Biochemist: The target is a rhodanese domain-containing protein from Hyphomicrobiales.

Target sequence: MNRRAFLLLAATCSLPRHAEAQTPLPSLSVRETHEAVKAGKLVLVDIRTSEEWADTGVPEGAIKLDMTGSAFEVRLAALKLDHPGKPIALICRTGNRTSTLQKKLAGRGWTNLIDVRGGLLGNPKDKGWLAEGLPVTTYP

Starting nanobody, numbered sequentially: EVQLVESGGGLVQAGGSLRLFCAASGFTVSKYNMAWLRQAPGKRREWVALIYLDGDPFYADSVKDRFTISRDNAKNTVSLQMNSLKPEDTAIYFCARLNVIEVDLWGQGTQVTVSS

Structural biologist: Every verdict on binding comes from a predicted interface score, and the structures too are computed, not measured.

Biochemist: The first trial is I101L, in the nanobody's CDR3. What does Ile101 touch?

Structural biologist: The starting design has no reliable pose, so no contacts can be assigned. The mutation is computed to be unfavorable. The leucine variant cannot be placed confidently either, leaving no structural explanation.

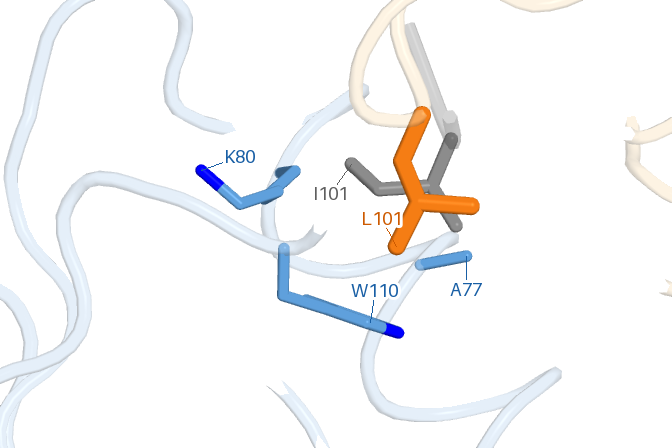
I101L near target Ala77, Lys80 and Trp110, with the old side chain gray, the new one orange and target residues blue. Throughout, dashed lines are the polar contacts of just the one model drawn; the text counts only contacts that most of the models share.

Biochemist: What about I101M, at the same position?

Structural biologist: Predicted binding is greatly improved, and this becomes the incumbent. A credible pose emerges, with Met101 against target Lys80 and Trp110. Methionine's flexible, unbranched chain may fit between them where branched isoleucine and leucine cannot.

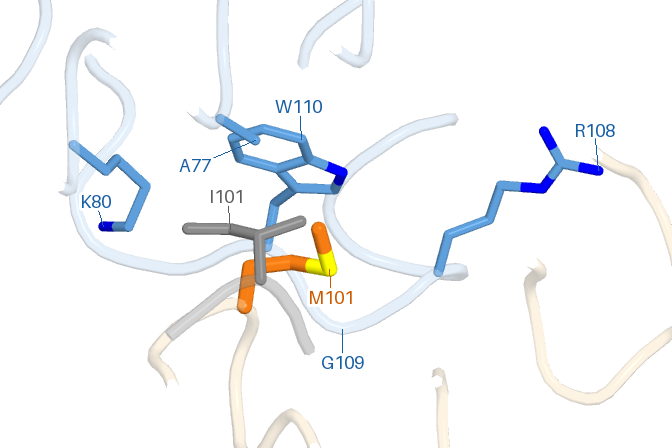
I101M near target Lys80 and Trp110, with the old binder overlaid.

Biochemist: Next is F58N, in CDR2.

Structural biologist: Phe58 rests against target Glu73. The variant is superior by the score and is carried forward. Asn58 hydrogen-bonds to the backbone of target Ser70, Glu73 and Val74. The binder's Leu50 now reaches target Val74 and its Asp61 bonds to target Ser70, while its Trp47 loses a backbone bond to target Ala77 and its Val100 loosens from target Thr111. A smaller side chain probably lets this face settle closer to the start of the target's helix.

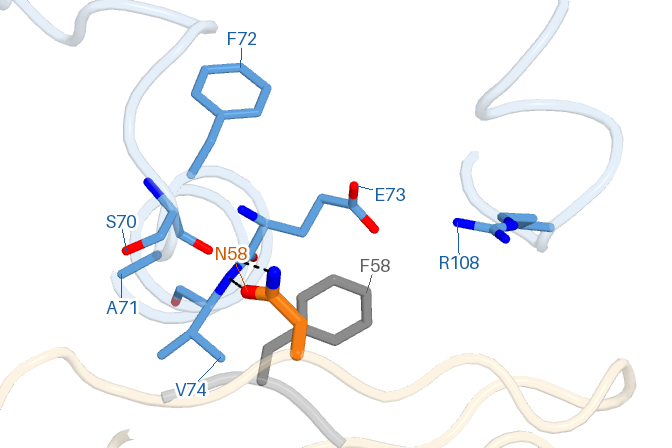
F58N with target Ser70, Glu73 and Val74.

Biochemist: And V103P, back in CDR3?

Structural biologist: Val103 has no consistent contact with the target. Proline is computed to be favorable and joins the incumbent. It only grazes target Leu81, which hardly explains the gain; it might instead stiffen the loop in a useful shape.

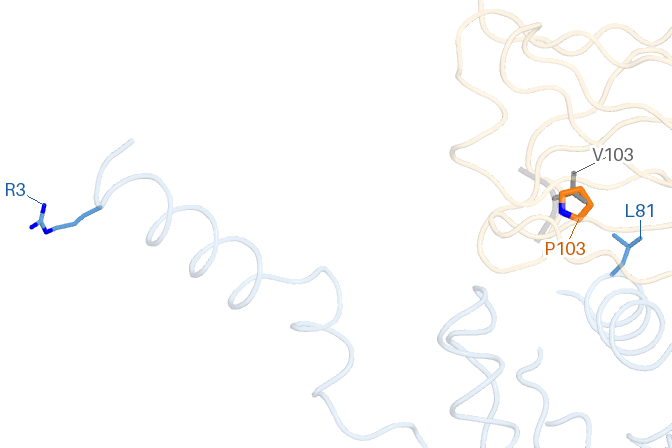
V103P with target Arg3 and Leu81.

Biochemist: How does N58D fare?

Structural biologist: The incumbent's Asn58 has its three backbone bonds and lies against target Ala71, Glu73 and Val74. With aspartate, predicted binding is reduced. Asp58 keeps the bonds to target Glu73 and Val74 but loses the one to Ser70. It cannot donate a hydrogen bond as the amide can, and its charge may be unwelcome beside target Glu73.

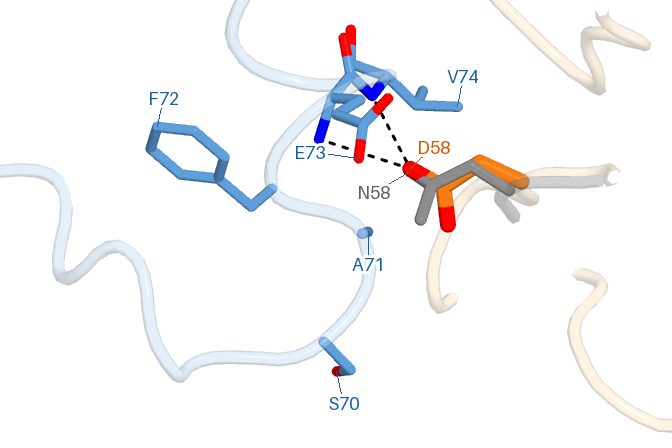
N58D with target Ser70, Glu73 and Val74.

Biochemist: The next trial pairs Y52V with D56Q, both in CDR2.

Structural biologist: Tyr52 hydrogen-bonds to target Glu73 and Trp110 and leans on Glu73 and Arg108. Asp56 forms a salt bridge with that arginine. The pair is far inferior by the score, and no dependable pose remains. Removing both an aromatic ring and a charge may undo the hold around target Arg108, but the two effects cannot be separated.

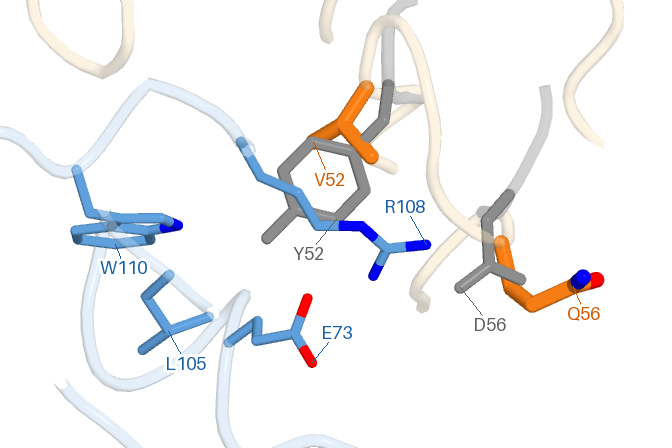
Y52V and D56Q overlaid on the earlier pose, with target Glu73, Arg108 and Trp110.

Biochemist: What happens with L50N?

Structural biologist: Leu50, in CDR2, sits against target Val74. The mutation is computed to be unfavorable. Asn50 only brushes that valine, and the binder's Asn58 loses its backbone bonds to target Ser70 and Glu73, although Val100 gains contact with target Asn112. A polar amide is probably a poor partner for this hydrophobic spot.

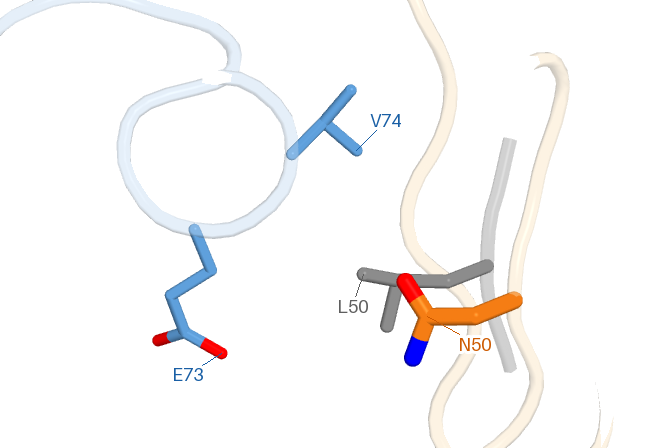
L50N with target Glu73 and Val74.

Biochemist: And N58T?

Structural biologist: It replaces the amide that bonds to the target's backbone, and predicted binding is reduced. Thr58 touches only target Val74, which the binder's Leu50 no longer contacts, while Trp47 regains its bond to target Ala77. Threonine seems to lose the bonds without offering enough packing in return.

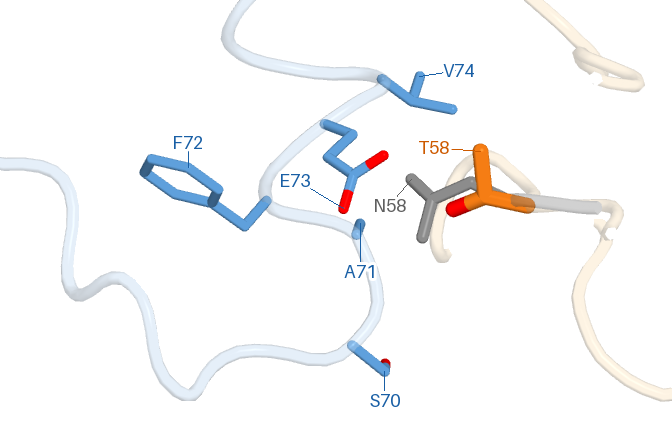
N58T with target Ser70, Glu73 and Val74.

Biochemist: What about a larger residue there, N58Y?

Structural biologist: Against Asn58 and its backbone bonds, tyrosine is inferior by the score. Tyr58 lies on target Glu73 and hydrogen-bonds to Arg108, but the binder's Leu50 parts from target Val74 and its Asp61 from target Ser70. Both contacts were also absent with phenylalanine, so a ring probably props the surfaces apart.

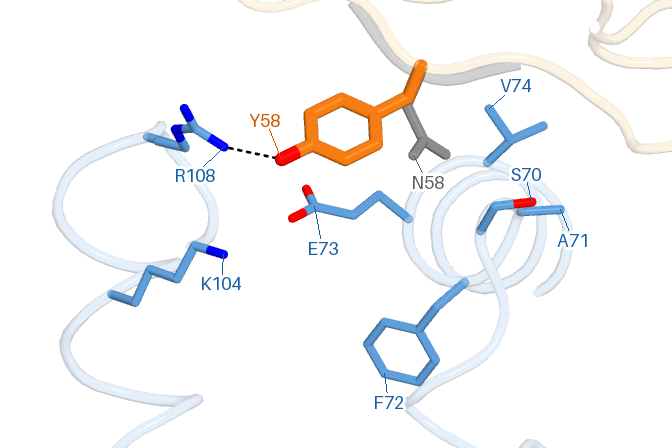
N58Y with target Ser70, Glu73, Val74 and Arg108.

Biochemist: Then D54S together with N58D.

Structural biologist: Asp54, in CDR2, makes another salt bridge to target Arg108, and Asn58 holds the target's backbone. The combination is computed to be unfavorable. Ser54 makes no lasting contact, Asp58 again misses target Ser70, and the binder's Asp56 packs less against the arginine. N58D is unfavorable by itself, so the cost of losing this salt bridge is uncertain.

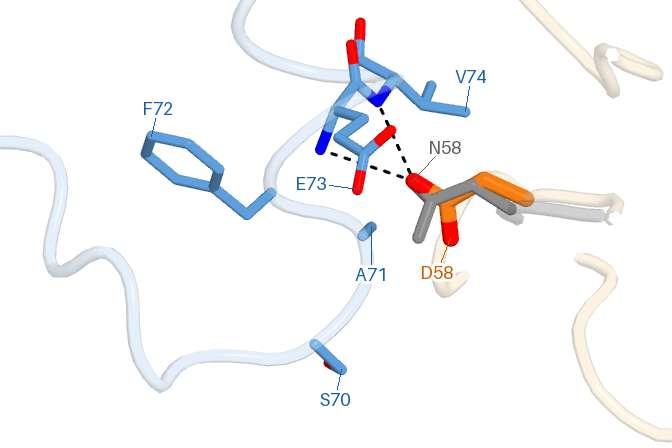
N58D, from the double mutant, with target Ser70, Glu73 and Val74.

Biochemist: How does N58V compare?

Structural biologist: Valine has no polar group to match the bonds of Asn58, and predicted binding is essentially unchanged. The incumbent stays. Val58 nestles against target Glu73 and Val74, while the binder's Asp61 loses its bond to target Ser70. Those backbone bonds thus appear dispensable if a compact hydrophobic group packs well enough, though the contacts only partly explain why valine outdoes threonine.

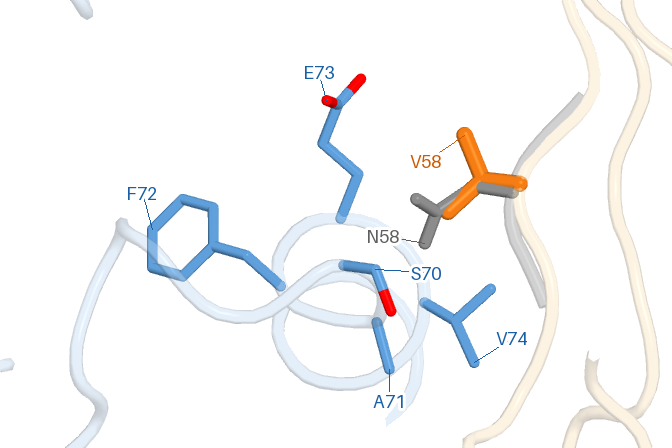
N58V with target Ser70, Glu73 and Val74.

Biochemist: In CDR3, what do V100A and E102L do together?

Structural biologist: Val100 skims target Lys80, Gly109, Thr111 and Asn112, and Glu102 makes a salt bridge with Lys80. Predicted binding is improved, and both mutations enter the incumbent. Ala100 settles against target Thr111, while Leu102 covers Lys80 and Leu81. Hydrophobic packing may be worth more here than an exposed ion pair, but neither mutation can be credited alone.

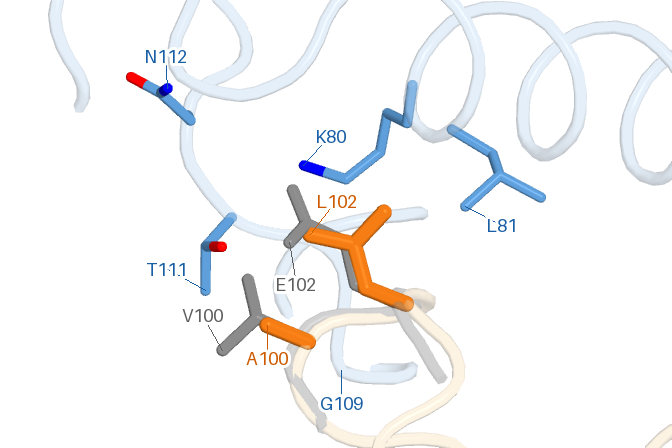
V100A and E102L with target Lys80, Leu81 and Thr111.

Biochemist: Next come Y52H and L102K.

Structural biologist: Tyr52 links target Glu73, Arg108 and Trp110, and Leu102 lies across target Lys80 and Leu81. The result is far inferior by the score. His52 bonds to target Glu73 and Arg108 but not Trp110. Lys102 loses target Leu81 and sets a positive charge beside Lys80. The binder's Met101 also leaves that lysine, and its Asp56 comes close to the like-charged target Glu73. Either mutation could be responsible.

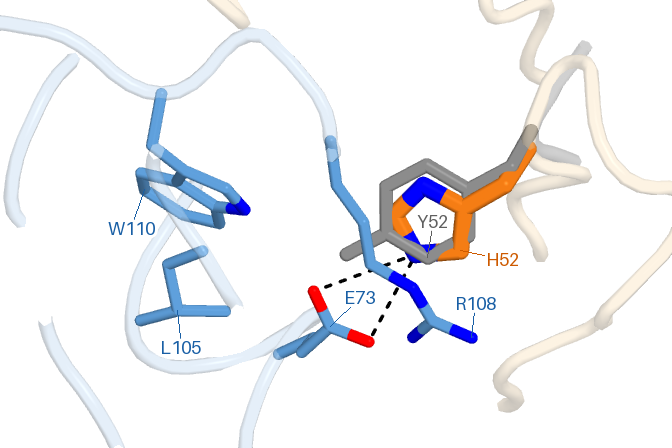
Y52H with target Glu73, Arg108 and Trp110.

Biochemist: And D56Y with L102M?

Structural biologist: Asp56 pairs with target Arg108, and Leu102 touches target Lys80 and Leu81. Predicted binding is about unchanged, so neither is kept. Met102 covers the same two residues, and Tyr56 rests on the arginine without a salt bridge. A ring against arginine may substitute for the ion pair, unless the two mutations offset each other.

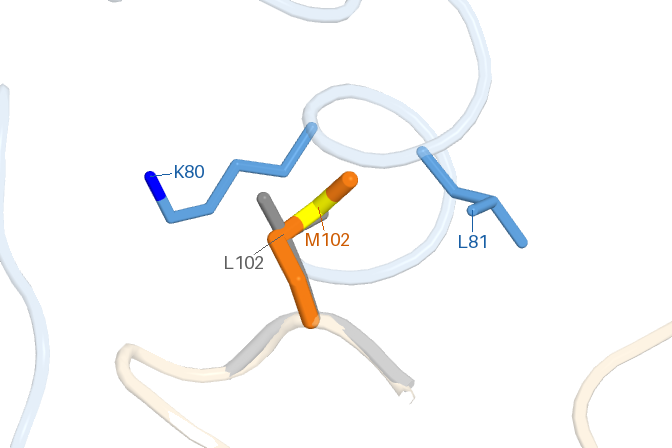
L102M with target Lys80 and Leu81.

Biochemist: What does M101K do?

Structural biologist: Met101 fits against target Lys80 and Trp110. Lysine is computed to be strongly unfavorable, and the pose becomes unreliable. It too is long and unbranched, so the likely trouble is its positive charge, in a hydrophobic niche beside another lysine.

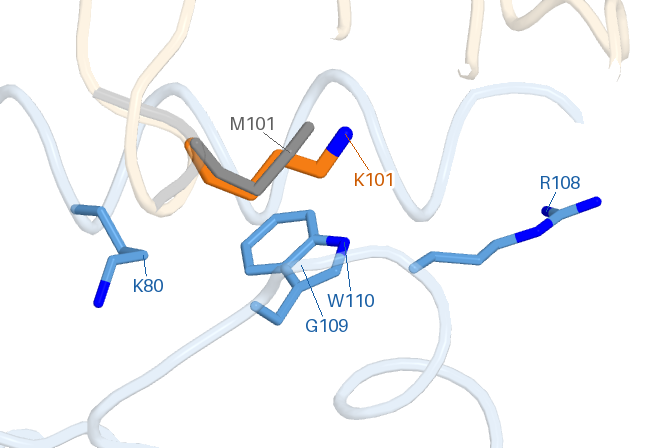
M101K with target Lys80, Arg108 and Trp110.

Biochemist: Now L50T with L102I.

Structural biologist: Leu50 contacts target Val74, and Leu102 contacts target Lys80 and Leu81. Predicted binding is sharply reduced. Thr50 has no stable partner, Ile102 retains only target Leu81, and the binder shifts. Its framework Trp47 moves from target Ala77, Ala78 and Leu81 to Ser70 and Ala71, and its Met101 meets target Glu73. Both new residues branch near the backbone and may fit poorly, but their shares of the loss are unknown.

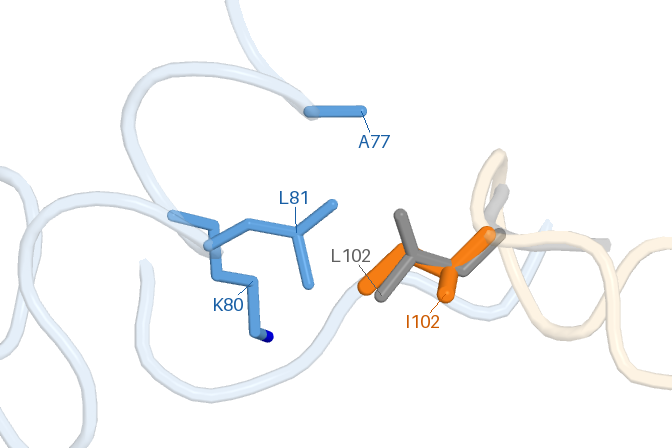
L102I near target Ala77, Lys80 and Leu81, with the old binder overlaid.

Biochemist: What about L102M alone?

Structural biologist: Compared with Leu102 on target Lys80 and Leu81, it is level by the score, and leucine stays. Met102 touches the same pair, so either hydrophobic chain seems to serve. This also suggests that D56Y is roughly neutral in the earlier combination.

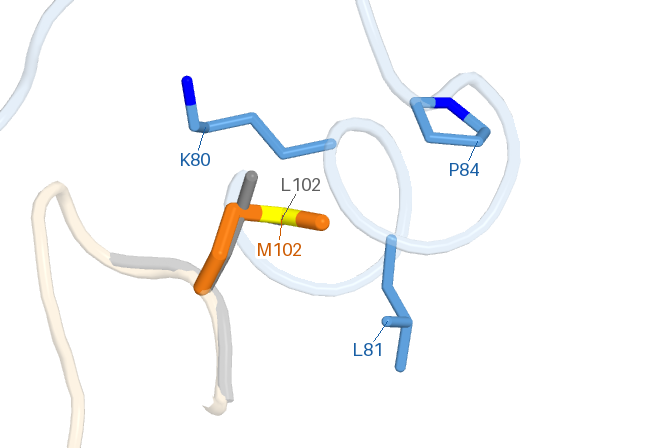
L102M with target Lys80, Leu81 and Pro84.

Biochemist: And Y52K?

Structural biologist: Tyr52 bonds to target Glu73 and Trp110, with its ring against Arg108. The mutation is computed to be highly unfavorable, and no trustworthy pose is found. Lysine could in principle pair with the glutamate, but it lacks the ring and brings a positive charge toward the arginine. Every variant lacking Tyr52 does much worse, and this one isolates the position.

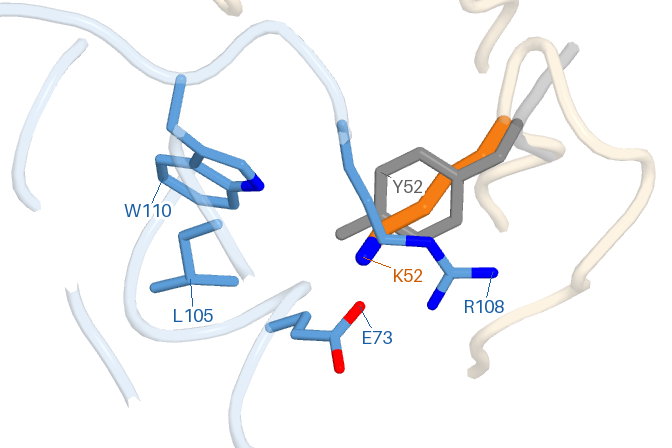
Y52K overlaid on the earlier pose, with target Glu73, Arg108 and Trp110.

Biochemist: Which design is best overall?

Structural biologist: The one carrying F58N, V100A, I101M, E102L and V103P. Its modelled interface is confident, and its predicted binding is greatly improved over the start.

Final sequence: EVQLVESGGGLVQAGGSLRLFCAASGFTVSKYNMAWLRQAPGKRREWVALIYLDGDPNYADSVKDRFTISRDNAKNTVSLQMNSLKPEDTAIYFCARLNAMLPDLWGQGTQVTVSS

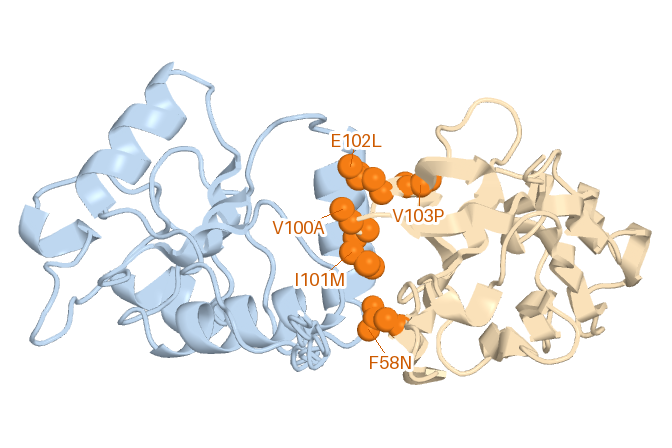
The final complex, with the target pale blue, the binder pale orange and the side chains that differ from the start as orange spheres.

Biochemist: So what does this target want from a binder?

Structural biologist: The predictions favor hydrophobic cover along the target's helix from Val74 to Leu81. The binder's Trp47 and Leu50 supply part of it, with methionine at 101 against target Lys80 and Trp110, and leucine or methionine at 102 over target Lys80 and Leu81. Proline is favored at binder position 103, and alanine at 100 has support only alongside Leu102.

They also favor keeping the binder's Tyr52 among target Glu73, Arg108 and Trp110. Binder Asp54 and Asp56 complement that arginine, though tyrosine seems tolerated at 56. Binder position 58 is best filled by compact asparagine or valine.

On the binder, the predictions argue against lysine at 52 or 101, branched side chains at 101, polar residues at 50, and aspartate, threonine or an aromatic ring at 58.